The target was the ribosome assembly RNA-binding protein YhbY from a Marinimicrobia bacterium.

Target sequence: MKITSKQRQYLRGLAHSLNPYIIIGKNGLNESSIKSIDKSLKNHELIKVKVQIGDKKQLAPLIEKETNSFVVGIIGKIIILYRFSPDKGDDSIKIP

Starting minibinder sequence: SYIYRIKATFGNVPVFFNEPAGNKTKAEVEAEAKEYLKELQKDDPELLPPDMEPKIEIVLKDEDDDQ

Predicted complex (target, then binder):
Amino acid sequence: MKITSKQRQYLRGLAHSLNPYIIIGKNGLNESSIKSIDKSLKNHELIKVKVQIGDKKQLAPLIEKETNSFVVGIIGKIIILYRFSPDKGDDSIKIP
Amino acid sequence: SYIYRIKATFGNVPVFFNEPAGNKTKAEVEAEAKEYLKELQKDDPELLPPDMEPKIEIVLKDEDDDQ
């Protein structure tokens, strides 16, 4: 599945008012935190993860790979993630 | 080597971090975790209110184990 630049921009706009759902502290990216991110993506499709310490440029691709999601933006300590969830049905985010 | 995996939950917001185990007991790690969490609360008091007590879960794990 691919997401266009226009779709990423749309999703970043939707994410503006969201609060972070999950915080990753020192050495906190692990199986448990990945499972938590996966669950949040299943329930919400569009989430913010706050990374307190670490290189977001290195961590973002790892999270993307481990959760089969898309990074749609990185703003300060915040990584914005999107993943379509078929379980949402009509509540799924409509992207252009 | 062994690590302590820590999950601290503020309301609906989980915070994940790890500490190397060394010779530390679970009680010692919990005390250190509380100090680290106080620093995070100072850094982001709107998301992590300083007067909110987190629910802390600590599990000892082998770093080479995916479980």

All structures and binding changes described here were predicted by computation, and none was observed experimentally.

## Variant 1: positions 19 and 47

With aspartate in place of Glu19 and isoleucine in place of Leu47, this was a far poorer predicted binder than the starting sequence, which remained the parent. Glu19 had formed a salt bridge with target Lys26, and the loop residue Leu47 had rested on target Pro20 and Ile23. A shorter acid and a differently branched side chain may have fitted less well, but no reliable complex emerged to show it.

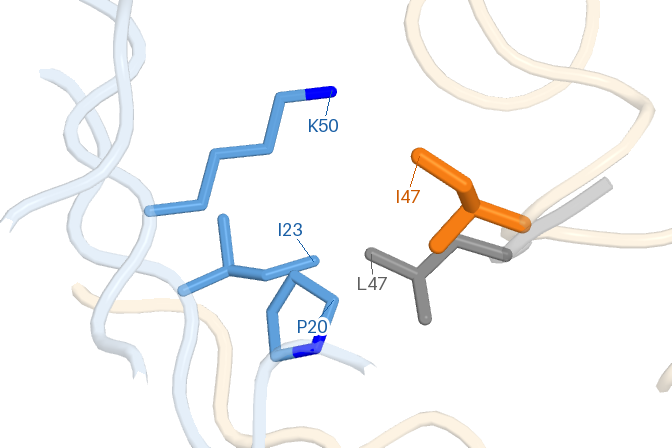
Isoleucine (orange) in place of Leu47 (gray), overlaid on the parent's pose, with target Pro20, Ile23 and Lys50 (blue). Only one of the repeated predictions is pictured each time, with dashes for its possible hydrogen bonds; the text follows the consensus of the predictions, so the two can differ.

## Variant 2: position 59

Aspartate in place of Val59 left predicted affinity about the same and was not kept. Neither residue at this third-strand position steadily touched the target, although binder Tyr36 picked up a contact with target Ile53.

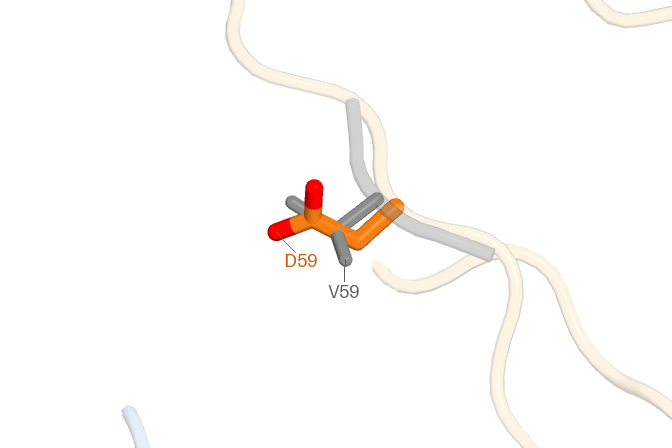
Aspartate in place of Val59, with no target residue nearby.

## Variant 3: position 14

Lysine in place of Pro14 gave a better predicted binder, which became the parent sequence. On the binder's second strand, proline had touched target Ile22 and shared a backbone hydrogen bond with target Ile23. Lysine lost the Ile22 contact but bonded to the backbones of both Ile23 and Tyr21, while binder Asn12 and Val13 settled against that tyrosine. Proline has no backbone NH, so restoring this donor probably extended the pairing between the two proteins' strands.

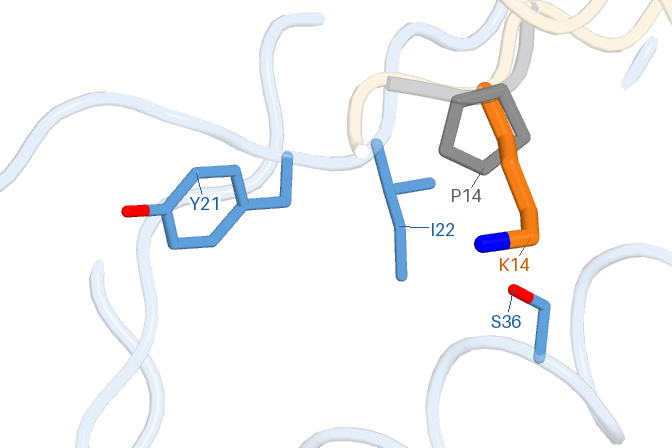
Lysine in place of Pro14, with target Tyr21, Ile22 and Ser36.

## Variant 4: position 15

Glycine in place of Val15 was expected to reduce affinity sharply and was dropped. Valine had packed against target Ile23, which glycine only grazed, and binder Leu47 lost its contact there too. Removing the side chain likely opened a hydrophobic cluster and loosened the second strand.

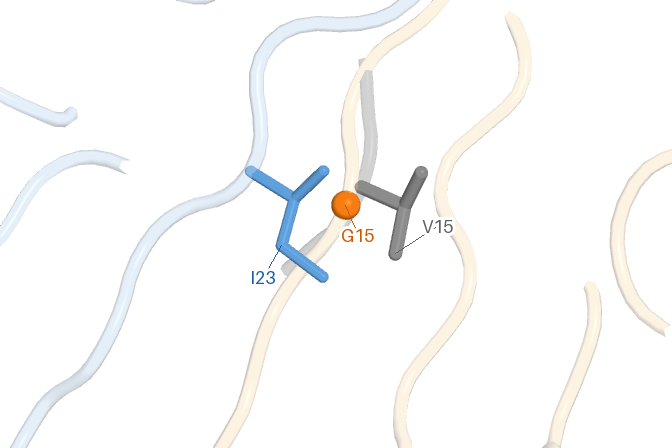
Glycine in place of Val15, with target Ile23.

## Variant 5: positions 12 and 14

Tryptophan in place of Asn12 and tyrosine in place of Lys14 made a much poorer predicted binder, so the parent sequence stood. The loop tryptophan still touched target Tyr21 and also reached target Asn19, while tyrosine preserved both backbone bonds. These contacts did not explain the loss.

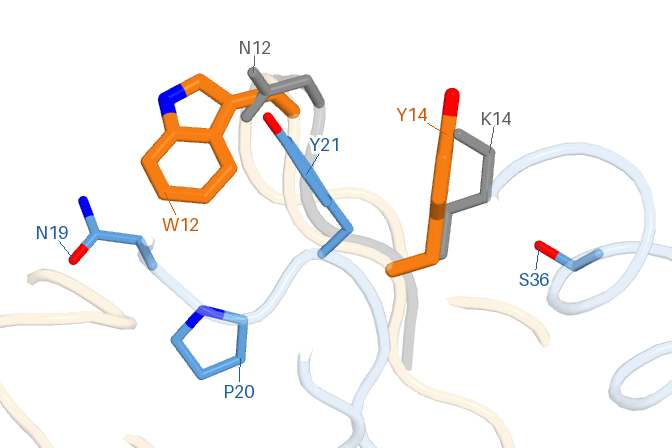
Tryptophan in place of Asn12 and tyrosine in place of Lys14, with target Asn19, Pro20, Tyr21 and Ser36.

## Variant 6: positions 5 and 17

With aspartate in place of Arg5 and arginine in place of Phe17, expected affinity hardly moved, and neither was retained. On the first strand, Asp5 hydrogen-bonded to target Asn30 and Ser32, which Arg5 had only brushed. Position 17 switched from target Gly25 to Lys26. Losses nearby may have offset any gain: binder Phe16 left target Ile24, and binder Asn18 lost its bond to the backbone of target Asn27.

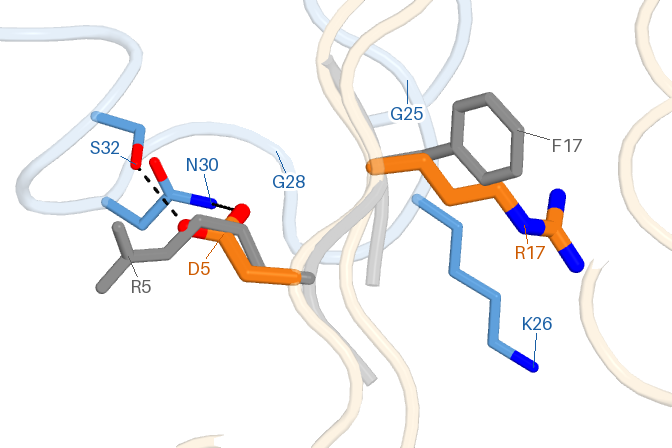
Aspartate in place of Arg5 and arginine in place of Phe17, with target Gly25, Lys26, Asn30 and Ser32.

## Variant 7: positions 5 and 17

Glutamine in place of Arg5 and tryptophan in place of Phe17 were together expected to enhance affinity, and both entered the parent sequence. Glutamine lay against target Asn30, firming up a marginal contact. Tryptophan covered target Gly25 as phenylalanine had. A broader ring may suit the exposed backbone of a glycine, but neither mutation was tested alone.

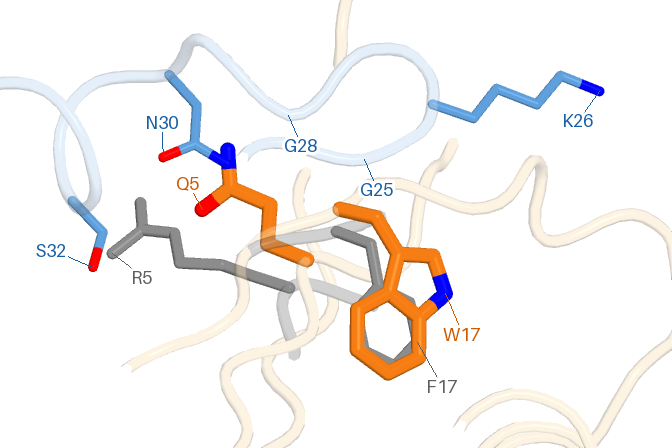
Glutamine in place of Arg5 and tryptophan in place of Phe17, with target Gly25, Lys26 and Asn30.

## Variant 8: positions 14 and 40

Isoleucine in place of Lys14, with glutamate in place of Leu40, produced a far poorer predicted binder that could not be placed reliably and was discarded. Lys14 had paired with the target backbone, and Leu40, on the binder's helix, had leaned on target Gln52. A charge at that packing position may have been costly.

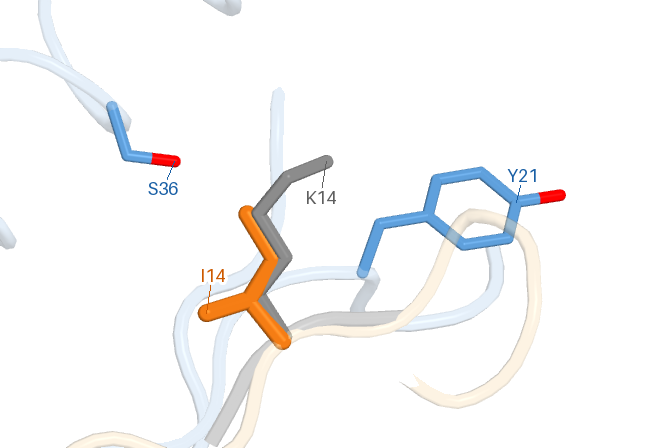
Isoleucine in place of Lys14, overlaid on the parent's pose, with target Tyr21 and Ser36.

## Variant 9: position 63

Aspartate in place of Glu63 made no appreciable difference to predicted binding and was left out. Neither acid held a lasting target contact from this loop near the C-terminus.

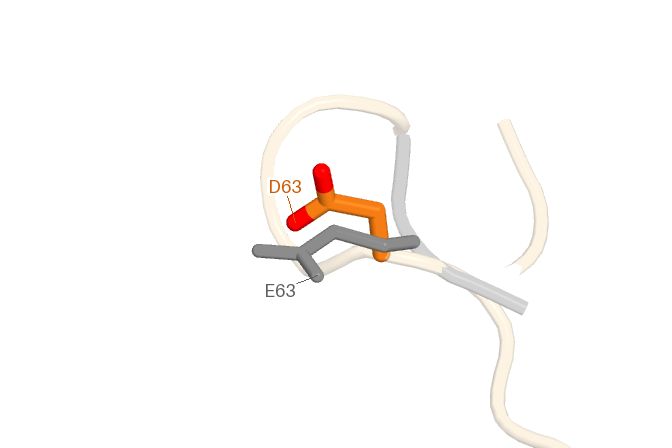
Aspartate in place of Glu63, with no target residue nearby.

## Variant 10: positions 12 and 14

Combining tryptophan in place of Asn12 with isoleucine in place of Lys14 was expected to reduce affinity greatly, and the parent sequence stayed. Both original residues had engaged target Tyr21. The new binding geometry was too uncertain to assign a cause.

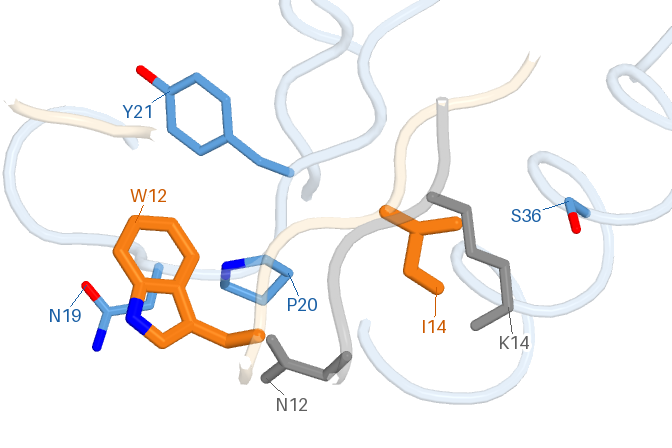
Tryptophan in place of Asn12 and isoleucine in place of Lys14, with target Asn19, Pro20, Tyr21 and Ser36.

## Variant 11: positions 16 and 40

Tryptophan in place of Phe16 and alanine in place of Leu40 yielded a much poorer predicted binder, which was set aside. From the second strand, Phe16 had nestled between target Ile22 and Ile24 and the target helix bearing Ser32, Ser33 and Ser36. Tryptophan may have crowded this pocket, and alanine may have fallen short of target Gln52, though there was no dependable pose to check.

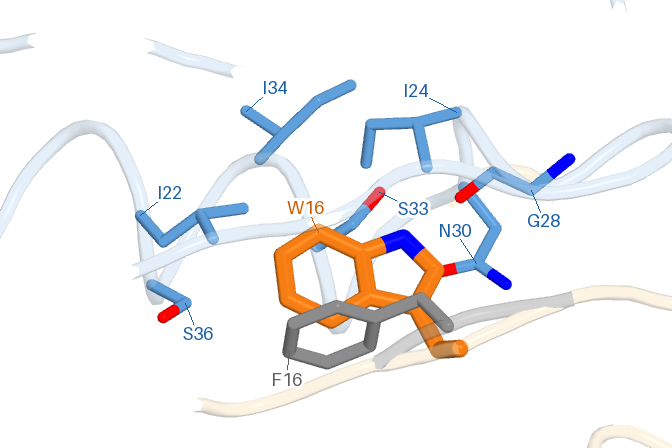
Tryptophan in place of Phe16, overlaid on the parent's pose, with target Ile22, Ile24, Ser33 and Ser36.

## Variant 12: positions 12 and 16

With tyrosine in place of Asn12 and methionine in place of Phe16, a large reduction in affinity was expected, and both were rejected. No convincing arrangement replaced the contacts with target Tyr21 and the pocket. Flexible methionine may have filled that pocket less well than a flat ring, but tyrosine could also have contributed.

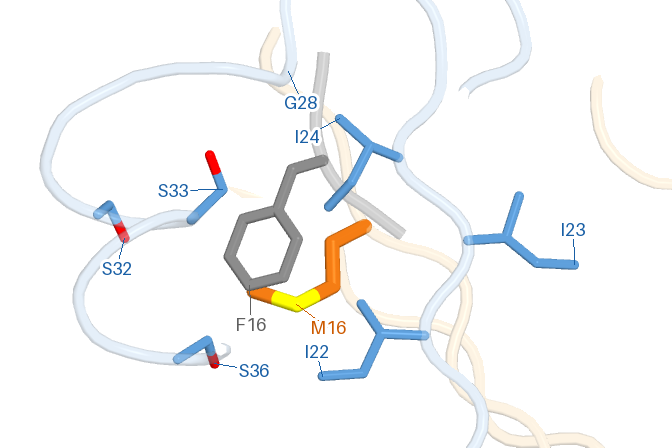
Methionine in place of Phe16, with target Ile22, Ile24, Ser32, Ser33 and Ser36.

## Variant 13: positions 7 and 14

The variant with tyrosine in place of Lys7 and arginine in place of Lys14 was a far poorer predicted binder and went no further. Lys7, on the first strand, had scarcely reached target Ser32, and arginine should have been capable of Lys14's backbone bonds. With the new pose unresolved, the contacts offered no explanation.

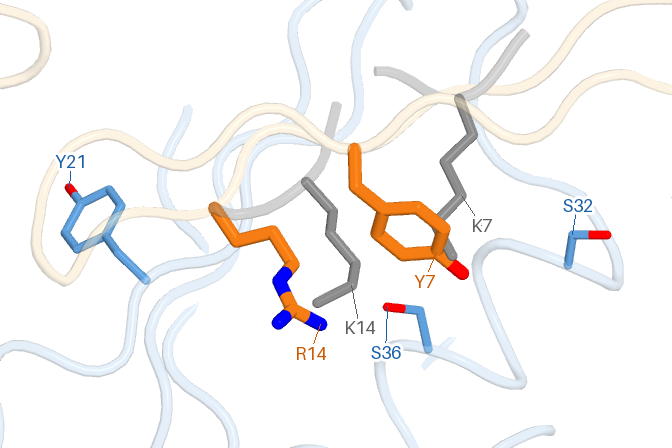
Tyrosine in place of Lys7 and arginine in place of Lys14, with target Tyr21, Ser32 and Ser36.

## Variant 14: position 16

Threonine in place of Phe16 was expected to reduce affinity severely and was not adopted. This mutation alone left the binder without a credible docking position. Small, polar threonine presumably could not cover target Ile22 and Ile24 or span the gap to the helix as the ring had.

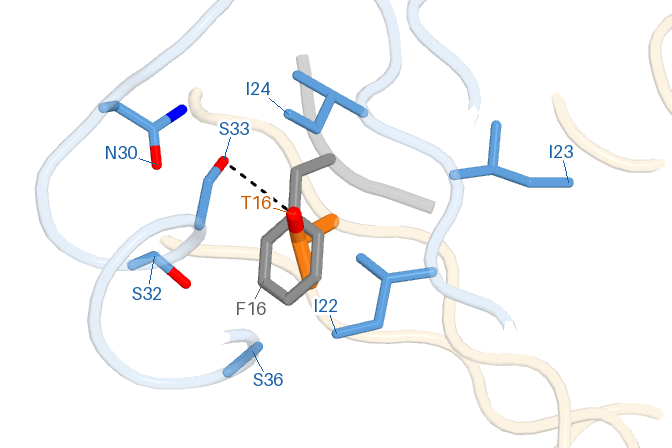
Threonine in place of Phe16, with target Ile22, Ile24, Ser32, Ser33 and Ser36.

## Variant 15: positions 14 and 40

Methionine in place of Lys14 and threonine in place of Leu40 gave a poorer predicted binder, leaving the parent sequence unchanged. Methionine kept both backbone bonds and reached target Ser36, and binder Leu47 gained a contact with target Asn19. Threonine, however, only skimmed target Gln52, so lost packing there may have outweighed the additions.

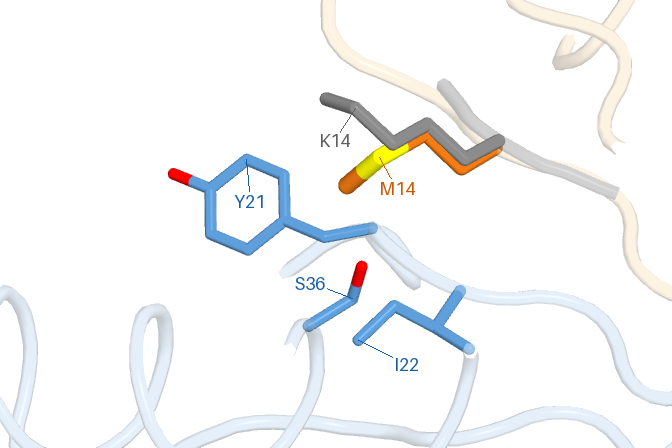
Methionine in place of Lys14, with target Tyr21, Ile22 and Ser36.

## Variant 16: positions 12 and 47

Isoleucine in place of Asn12 and phenylalanine in place of Leu47 were expected to reduce affinity and were not carried forward. Position 12 still touched target Tyr21. Phenylalanine stayed on target Pro20 but traded Ile23 for Asn19, possibly a poor exchange of a hydrophobic partner for a polar one, though its effect was not isolated.

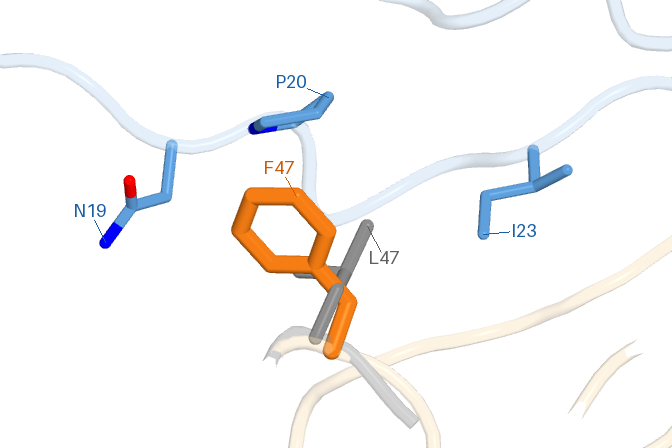
Phenylalanine in place of Leu47, with target Asn19, Pro20 and Ile23.

## Variant 17: positions 18 and 43

Alanine in place of Asn18 and glutamate in place of Asp43 made a better predicted binder, and both were kept. On the second strand, alanine gave up hydrogen bonds to target Asn27 and Asn30, but still touched Asn27 and bonded to the backbone of target Lys26. On the helix, the longer glutamate hydrogen-bonded to target Gln52, which aspartate had hardly reached. That bond may have helped, but the two contributions could not be separated.

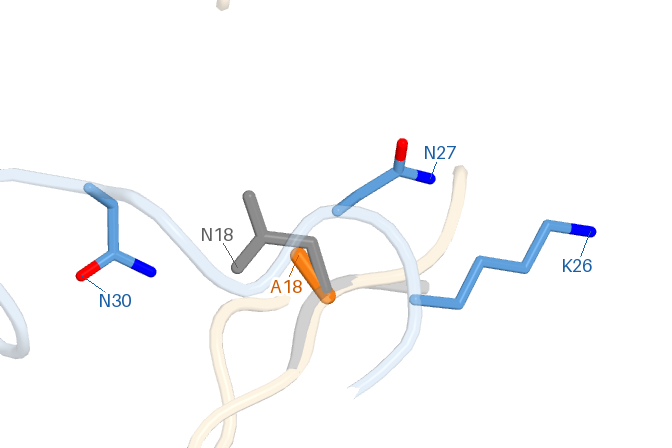
Alanine in place of Asn18, with target Lys26, Asn27 and Asn30.

## The final sequence

Variant 17 was the best overall and a far better predicted binder than the start, having acquired Gln5, Lys14, Trp17, Ala18 and Glu43.

Final sequence: SYIYQIKATFGNVKVFWAEPAGNKTKAEVEAEAKEYLKELQKEDPELLPPDMEPKIEIVLKDEDDDQ

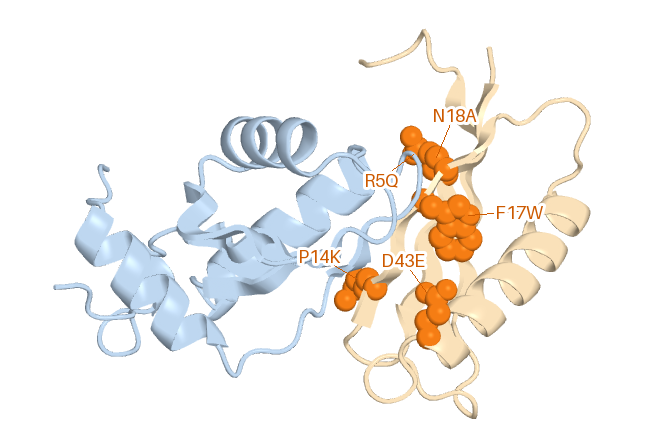
The final complex, with the target pale blue, the binder pale orange and side chains that differ from the start as orange spheres.

The predictions favored a binder strand that paired, through positions 14, 16 and 18, with the backbone of target Tyr21, Ile23, Gly25 and Lys26. Position 14 did best with lysine, which supplied a backbone NH, and position 16 with phenylalanine in the pocket beside the target helix. Aliphatic side chains at binder positions 13, 15, 47 and 48 surrounded target Ile23.

Around this core, the preferred design set a neutral amide at 5 against target Asn30, a broad ring at 17 over target Gly25, and a small residue at 18. Binder Leu40 and Glu43 met target Gln52, and binder Asp44, never varied, formed a salt bridge with target Lys50.

The predictions argued against proline at 14, glycine at 15 and threonine at 16. Every replacement of binder Asn12, Lys14, Leu40 or Leu47 also lost ground, as did tryptophan or methionine at 16, but these were tested only alongside a second mutation and were weaker evidence of what to avoid.